# Exploring a nanobody interface with ribonuclease P protein

The target is the ribonuclease P protein component from Planctomycetota: MSFRFSKAVRVRRSAEFTIAIRRGACAADGTLVLFAVPSHPEAAARIGITIPKKTGNAVVRNRWKRLIRESFRTQVDRIPKGYDYIVRPKKNAAPNGAAIMRSIPKLATRAVAKG

The starting nanobody, numbered sequentially along its chain, is: EVQLLESGGGEVQPGGSLRLSCAASGFTISDYFMSWYRQAPGKQREWVSTIWLRGYTSYAESVKGRFTISRDNAKNTLYLQMSSLRAEDTAVYYCAAIDPFRGFRRVKNEALYDYWGQGTLVTVKP

Predicted complex (target, then binder):
Amino acid sequence: MSFRFSKAVRVRRSAEFTIAIRRGACAADGTLVLFAVPSHPEAAARIGITIPKKTGNAVVRNRWKRLIRESFRTQVDRIPKGYDYIVRPKKNAAPNGAAIMRSIPKLATRAVAKG
Amino acid sequence: EVQLLESGGGEVQPGGSLRLSCAASGFTISDYFMSWYRQAPGKQREWVSTIWLRGYTSYAESVKGRFTISRDNAKNTLYLQMSSLRAEDTAVYYCAAIDPFRGFRRVKNEALYDYWGQGTLVTVKP
């Protein structure tokens, strides 16, 4: 009965962010930019979030993080496994929960197809 | 300039152990899937082991339980610890690197590898 997303589903190290950006395939829409890099076919998907300071104040940036985490957490079955993902807000986008919910699985699928 | 330099090969008795090293320069091994391949005399080169990102590892059935792949990212070095060695393990062992996208589900396809070492000979006496 454990409905938990542990730290094991997050990309947490600076080097891992660099690998995804440097070597990953990219997809974007009006809401998010997403990078994907393969890790292992059987690995659970992981997500890392980078929110540039120019995106907004701490309240706005924390709202982006919360909405992105929620979208990933509740839709993990719709996100291709075996990859690490890095996401950031699209320039000038607002933190819209419904848009983020649609964008995460769509962009993840698009990015891995490009690879 | 990219370079992979294997070392640690030599002669060993059946049942013995060896540790192979592969020092990498010109690129960062943690950015790649890293593999060991081997080629016995008169045979095609065959896949031995891969270490993926996040520490996942896999092994050819013939070496599973006897060989352990690992790496030290600070030293930019890949390792193969070999134990319980057998005569059929006699081969030149190669270290190789493959781009994660090209290598996804395809680490056993040697033609797709970006970088190769020159190899180190392991001889297990009959």
């Amino acid at each position: 009965m454990s409905f938990r997303f542990s730290k094991a589903v997050r990309v947490r190290r600076s080097a891992e962010f660099t690998i995804a950006i440097r070597r990953g395939a990219c997809a974007a829409d009006g809401t998010l930019v997403l990078f994907a890099v393969p890790s292992h076919p059987e690995a659970a998907a992981r997500i890392g979030i980078t929110i540039p300071k120019k995106t907004g104040n701490a309240v706005v940036r924390n709202r982006w993080k919360r909405l992105i985490r929620e979208s990933f957490r509740t839709q993990v079955d719709r996100i291709p496994k075996g990859y690490d993902y890095i996401v950031r807000p699209k320039k000038n986008a607002a933190p819209n929960g419904a848009a983020i919910m649609r964008s995460i699985p769509k962009l993840a699928t698009r990015a891995v197809a490009k690879g | 300039e990219v370079q992979l330099l294997e070392s640690g090969g030599g002669e060993v008795q059946p049942g013995g152990s060896l540790r192979l090293s592969c020092a990498a320069s010109g690129f960062t091994i943690s950015d790649y899937f890293m593999s060991w391949y081997r080629q016995a005399p008169g045979k095609q080169r065959e896949w031995v082991s891969t270490i993926w990102l996040r520490g996942y590892t896999s092994y050819a059935e013939s070496v599973k339980g006897r060989f352990t792949i690992s790496r030290d990212n600070a030293k930019n070095t890949l390792y193969l610890q070999m134990s319980s060695l057998r005569a059929e393990d006699t081969a030149v062992y190669y270290c190789a690197a493959i781009d994660p996208f090209r290598g996804f589900r395809r680490v056993k396809n040697e033609a797709l590898y970006d970088y190769w070492g020159q190899g180190t000979l392991v001889t297990v006496k009959p």

Every structure and binding outcome described here is predicted by a model rather than measured.

## Round 1

Q: What happens when the binder takes D99W and F104Y in CDR3?

A: The modelled interface deteriorates, so the starting design remains the incumbent, the best so far. Asp99 forms a salt bridge with target Arg23, which the uncharged Trp99 only grazes. Tyr104 keeps Phe104's packing against target Pro38, His40, Pro41 and Tyr83 but loses Gly82. The missing charge pair is a plausible cause, though either substitution could be responsible.

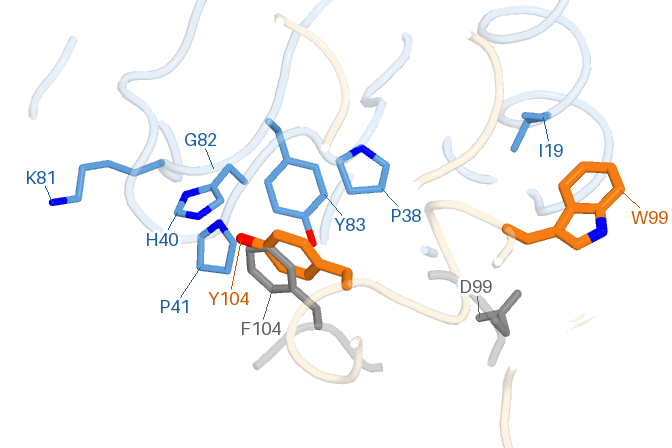
F104Y and D99W are shown with target Ile19, Pro38, His40 and Tyr83, with old side chains gray, new ones orange and target residues blue. Here and below, any dashes link polar atoms that lie close in one sampled model; the text goes by what most predictions agree on, which may be fewer bonds.

## Round 2

Q: How does F101Q, also in CDR3, fare?

A: It is computed to be favorable and is carried forward. Phe101 lies against target Gly24, Ala25, Val37, Pro38 and Gly115. Gln101 retains the Pro38 and Gly115 contacts and hydrogen-bonds to the backbone of target Arg23 and Ala36, while binder Tyr32 gains a hydrogen bond to Arg23. An amide probably suits this site because it satisfies backbone groups that a phenyl ring can only cover.

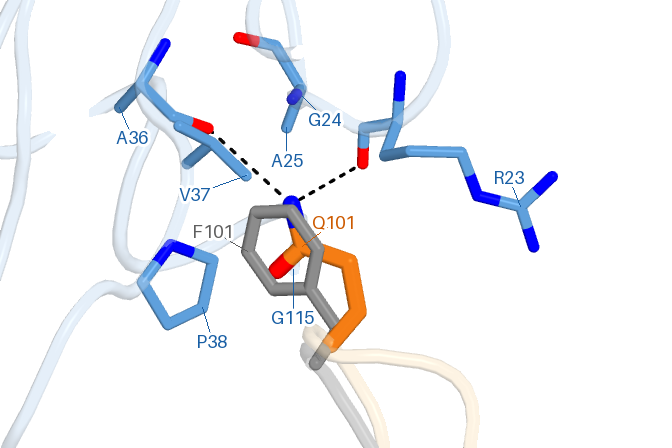
F101Q is shown with target Arg23, Ala36, Pro38 and Gly115.

## Round 3

Q: What comes of pairing R54H in CDR2 with F104A in CDR3?

A: The modelled interface deteriorates sharply. His54 still rests against target Arg46 and Asp84, but lacks Arg54's salt bridge to Asp84 and its contact with Ser39. Of the target patch covered by Phe104, Ala104 reaches only Pro38. Both losses may matter, and this round cannot separate them.

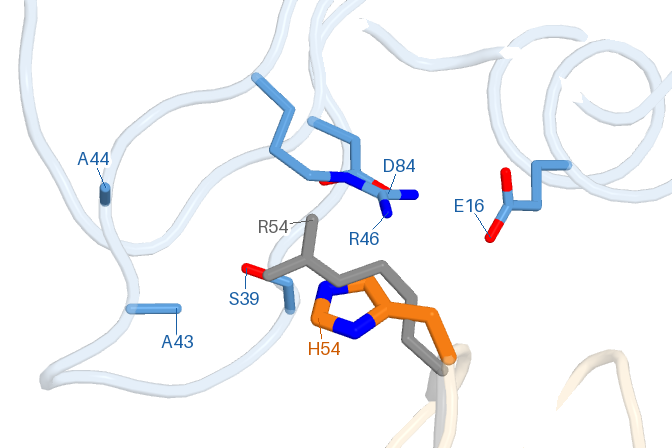
R54H is shown with target Ser39, Arg46 and Asp84.

## Round 4

Q: What does P100Y do in CDR3?

A: The substitution is computed to be strongly unfavorable. Pro100 packs against target Pro38, and Tyr100 adds Val37. However, binder Asp31 and Tyr32 stop packing against target Arg23, and Tyr32 loses its hydrogen bond there. Replacing a compact, rigid proline with a large ring may shift the binder enough to disturb CDR1.

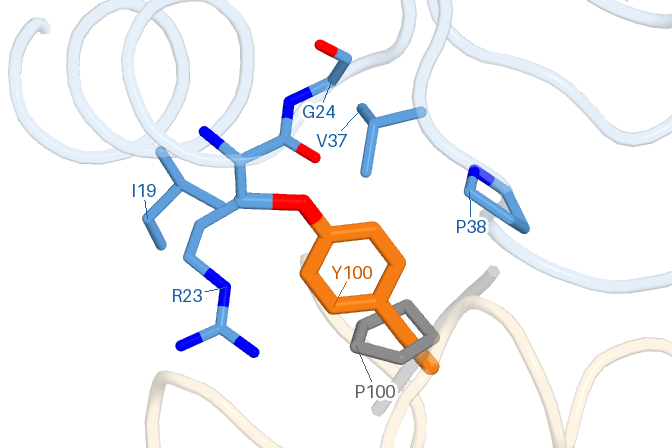
P100Y is shown with target Arg23, Val37 and Pro38.

## Round 5

Q: How does the incumbent respond to Y32W in CDR1 and Y56T in CDR2?

A: Its modelled interface deteriorates greatly. Trp32 preserves the packing against target Arg23 but not Tyr32's hydrogen bond. Tyr56 lies against target His40 and Ala43, whereas the shorter Thr56 merely brushes His40. The cost could come from the lost bond, the reduced reach or both.

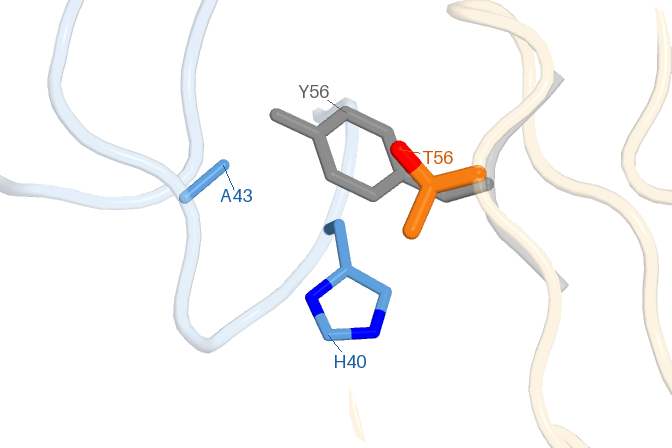
Y56T is shown with target His40 and Ala43.

## Round 6

Q: What about W52P in CDR2 together with R105Y in CDR3?

A: The pair is computed to be highly unfavorable. In the incumbent, Trp52 covers target Ser39, His40 and Pro41, and Arg105 also meets Pro41. The variant cannot be placed reliably, so its contacts are unknown. Proline removes a broad aromatic surface and may distort CDR2, but its effect is not isolated.

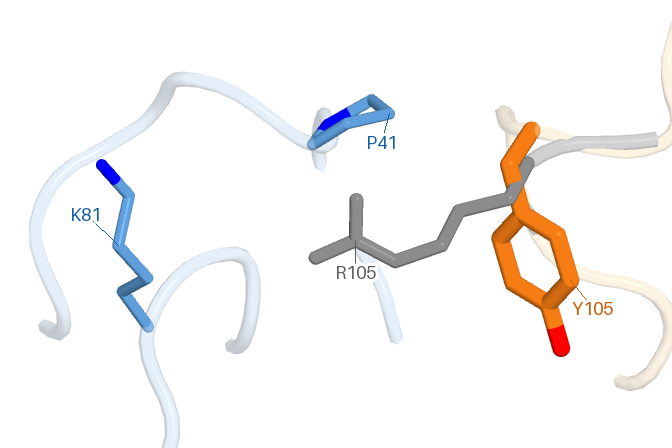
R105Y is shown with target Pro41 and Lys81, with the variant overlaid on the earlier design's pose.

## Round 7

Q: What is the effect of Y32E alone in CDR1?

A: The modelled interface deteriorates severely. Tyr32 both packs against and hydrogen-bonds to target Arg23, and with Glu32 the model finds no dependable binding arrangement. Although glutamate can pair with arginine, the result suggests that charge is no replacement for the tyrosine ring here.

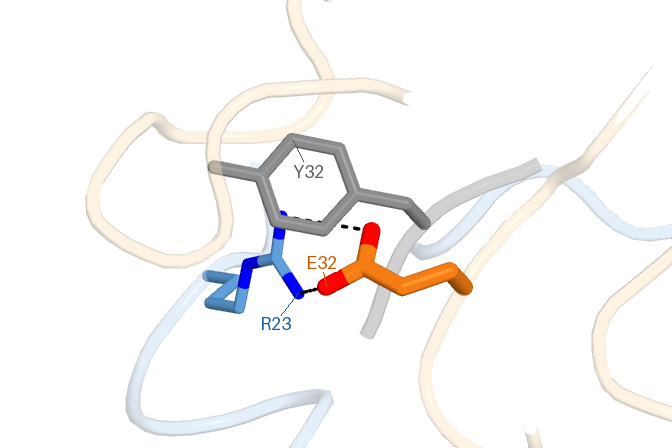
Y32E is shown with target Arg23.

## Round 8

Q: How do the neighboring CDR3 substitutions F104S and R105A turn out?

A: Together they are computed to be very unfavorable. Phe104 and Arg105 both lean on target Pro41, and Phe104 extends to Gly82 and Tyr83. The variant's position on the target is uncertain, but such small side chains would probably leave much of this surface uncovered.

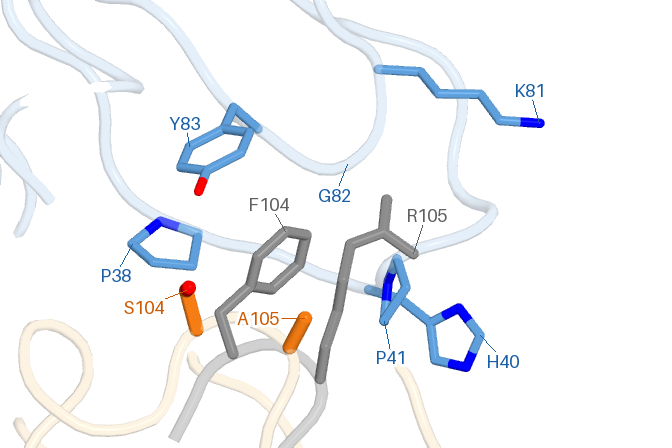
F104S and R105A are shown with target Pro38, Pro41, Gly82 and Tyr83.

## Round 9

Q: What follows from R54N in CDR2 combined with F104Y in CDR3?

A: A large deterioration of the modelled interface follows, leaving no trustworthy placement to inspect. Neutral asparagine cannot reproduce Arg54's salt bridge with target Asp84, and tyrosine adds a hydroxyl to the ring that lies against target Gly82 and Tyr83. Either change might contribute.

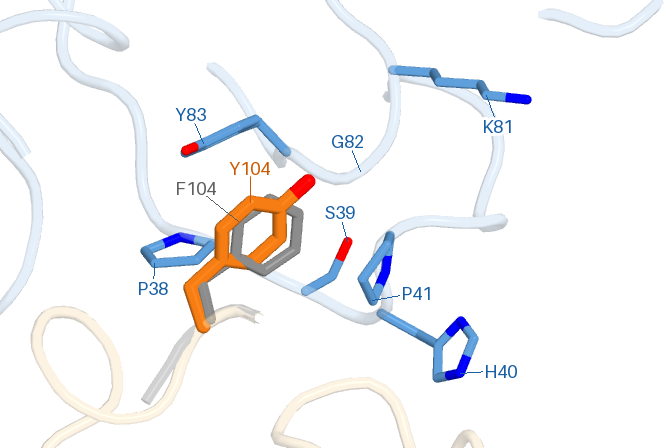
F104Y is shown with target Pro38, His40, Gly82 and Tyr83.

## Round 10

Q: What happens with T28W in CDR1 and L53M in CDR2?

A: The modelled interface improves, and both substitutions join the incumbent. Thr28 has no lasting target contact, while Trp28 just reaches target Arg22. Leu53 packs against target Val37 and Ser39; Met53 gives up Val37 but adds a backbone-to-backbone hydrogen bond with Ser39. The flexible methionine may let the main chains align, although the gain belongs to the pair.

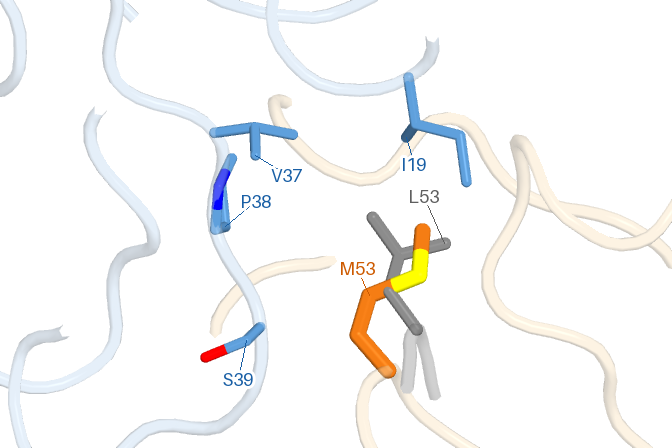
L53M is shown with target Ile19, Val37 and Ser39.

## Round 11

Q: How do I29F in CDR1 and S58D in CDR2 fare?

A: They are computed to be favorable, and both are kept. Asp58 hydrogen-bonds to target His40, where Ser58 has no stable contact. Neither Ile29 nor Phe29 steadily touches the target, yet neighboring Trp28 now settles against target Arg22. The new bond, a subtle reshaping of CDR1 or both could explain the result.

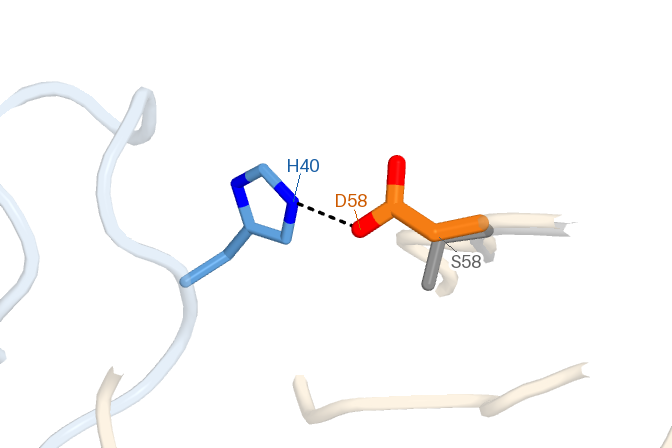
S58D is shown with target His40.

## Round 12

Q: What do S30G and F33Y do within CDR1?

A: The modelled interface deteriorates. Gly30, like Ser30, only skims target Ile19. Tyr33 exchanges Phe33's packing against target Pro38 and Ser39 for hydrogen bonds to their backbone. Those bonds may not repay the lost packing, or glycine may make the loop too flexible.

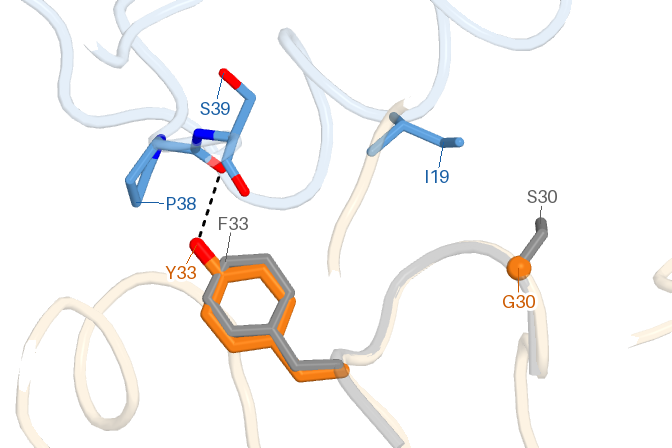
F33Y and S30G are shown with target Ile19, Pro38 and Ser39.

## Round 13

Q: What results from D58S in CDR2 alongside F104A in CDR3?

A: This combination is computed to be unfavorable. Returning to Ser58 removes the hydrogen bond to target His40, and Ala104 again contacts only target Pro38. Binder Trp52 also loses its packing against target Ser39. A thinner set of contacts around this one target loop is the likely explanation.

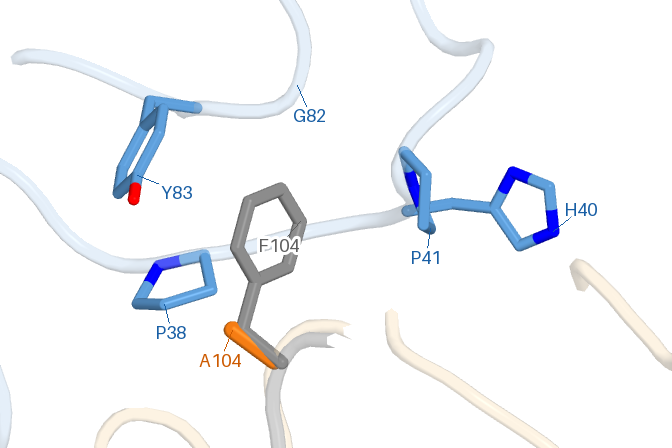
F104A is shown with target Pro38, His40, Pro41, Gly82 and Tyr83.

## Round 14

Q: How does Y32N in CDR1 compare with the incumbent?

A: The modelled interface deteriorates markedly. Asn32 hardly reaches target Arg23, losing both the packing and the hydrogen bond of Tyr32. Target Ser39 also loses its contact with binder Phe33 and its backbone bond to binder Met53. Tyrosine's combination of ring and hydroxyl seems to help position the binder more widely.

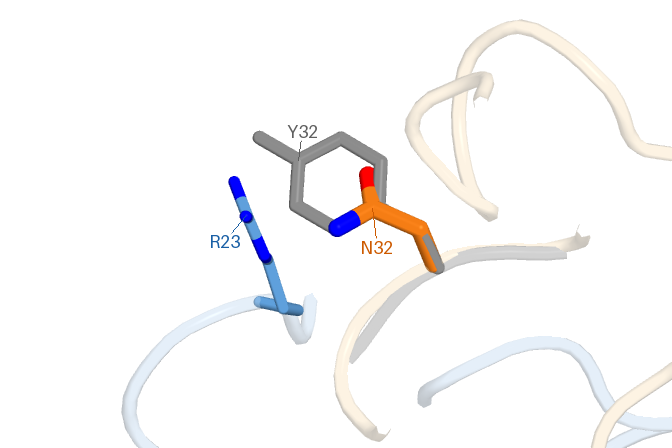
Y32N is shown with target Arg23.

## Round 15

Q: What does R54F do on its own in CDR2?

A: It is computed to be strongly unfavorable. Arg54 forms a salt bridge with target Asp84 and hydrogen-bonds to Ser39 and the Ala44 backbone, whereas Phe54 simply packs against target Glu16 and Asp84. Binder Trp52 gains a bond to the Ser39 backbone, but binder Phe33 and Met53 leave Ser39, with Met53 now meeting target Ile19 and Val37. Arginine's polar network apparently outweighs any repulsion from nearby target Arg46.

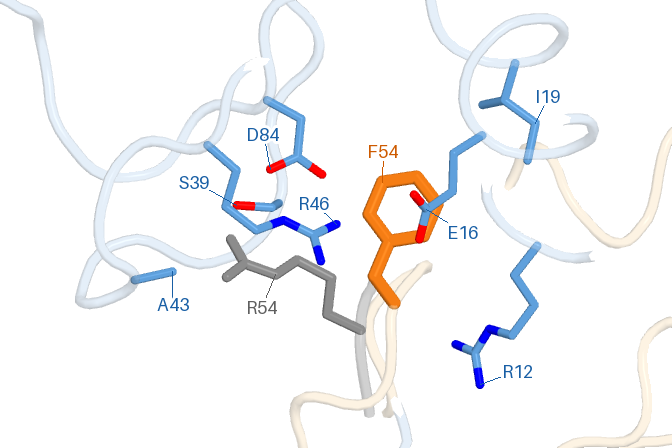
R54F is shown with target Glu16, Ser39, Arg46 and Asp84.

## Round 16

Q: What is the outcome of S30I in CDR1 with Y56D in CDR2?

A: The modelled interface deteriorates. Ile30 packs against target Ile19, which Ser30 only brushes, while Asp56 keeps Tyr56's contact with target His40 but not Ala43. Binder Met53 also loses its hold on target Ser39, and binder Phe104 parts from His40. These losses may exceed any benefit at Ile19.

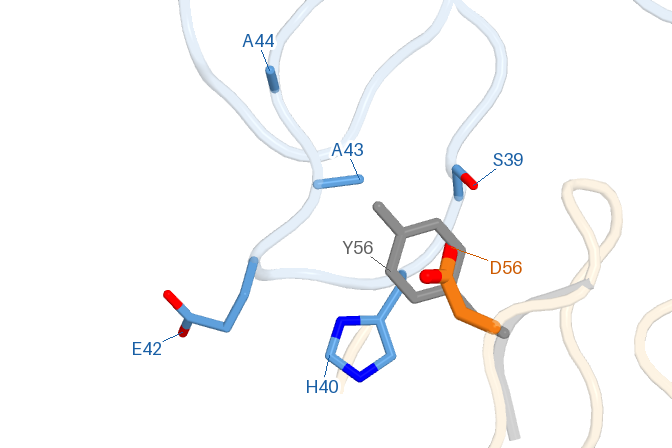
Y56D is shown with target Ser39, His40 and Ala43.

## The resulting design

The best design overall is the incumbent from round 11, carrying T28W, I29F, L53M, S58D and F101Q. Its interface is confidently modelled and is computed to be far more favorable than that of the starting nanobody.

Its sequence is: EVQLLESGGGEVQPGGSLRLSCAASGFWFSDYFMSWYRQAPGKQREWVSTIWMRGYTDYAESVKGRFTISRDNAKNTLYLQMSSLRAEDTAVYYCAAIDPQRGFRRVKNEALYDYWGQGTLVTVKP

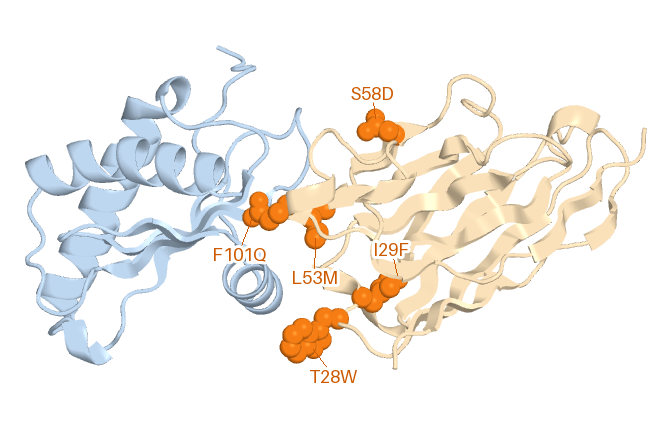
The whole final complex is shown with the target pale blue, the binder pale orange and the side chains that differ from the start as orange spheres.

## What this target wants from a binder

At the target's helical Arg22 and Arg23, the predictions favor a mixture of acids and aromatics. Binder Asp31 and Asp99 supply salt bridges, Trp28 packs against Arg22, and Tyr32 offers Arg23 both packing and a hydrogen bond. Nearby, glutamine at binder position 101 bonds to the target backbone, and F101Q is the only improvement isolated to one substitution.

Along target Pro38 to Ala43, the favored design places aromatics at binder positions 33, 52, 56 and 104, supported by Pro100 and Arg105. Polar contacts complete it: binder Arg54 pairs with target Asp84, the Met53 backbone with Ser39, and Asp58 with His40. Met53 and Asp58 each arrive with a partner substitution, so their individual value is uncertain.

The predictions argue most directly against glutamate or asparagine at binder position 32, phenylalanine at 54 and tyrosine at 100. They also discourage replacing Phe33, Trp52, Tyr56, Asp99, Phe104 or Arg105, although that evidence comes only from paired substitutions. Overall, they favor adding contacts while preserving those around target Arg23, Ser39 and Asp84.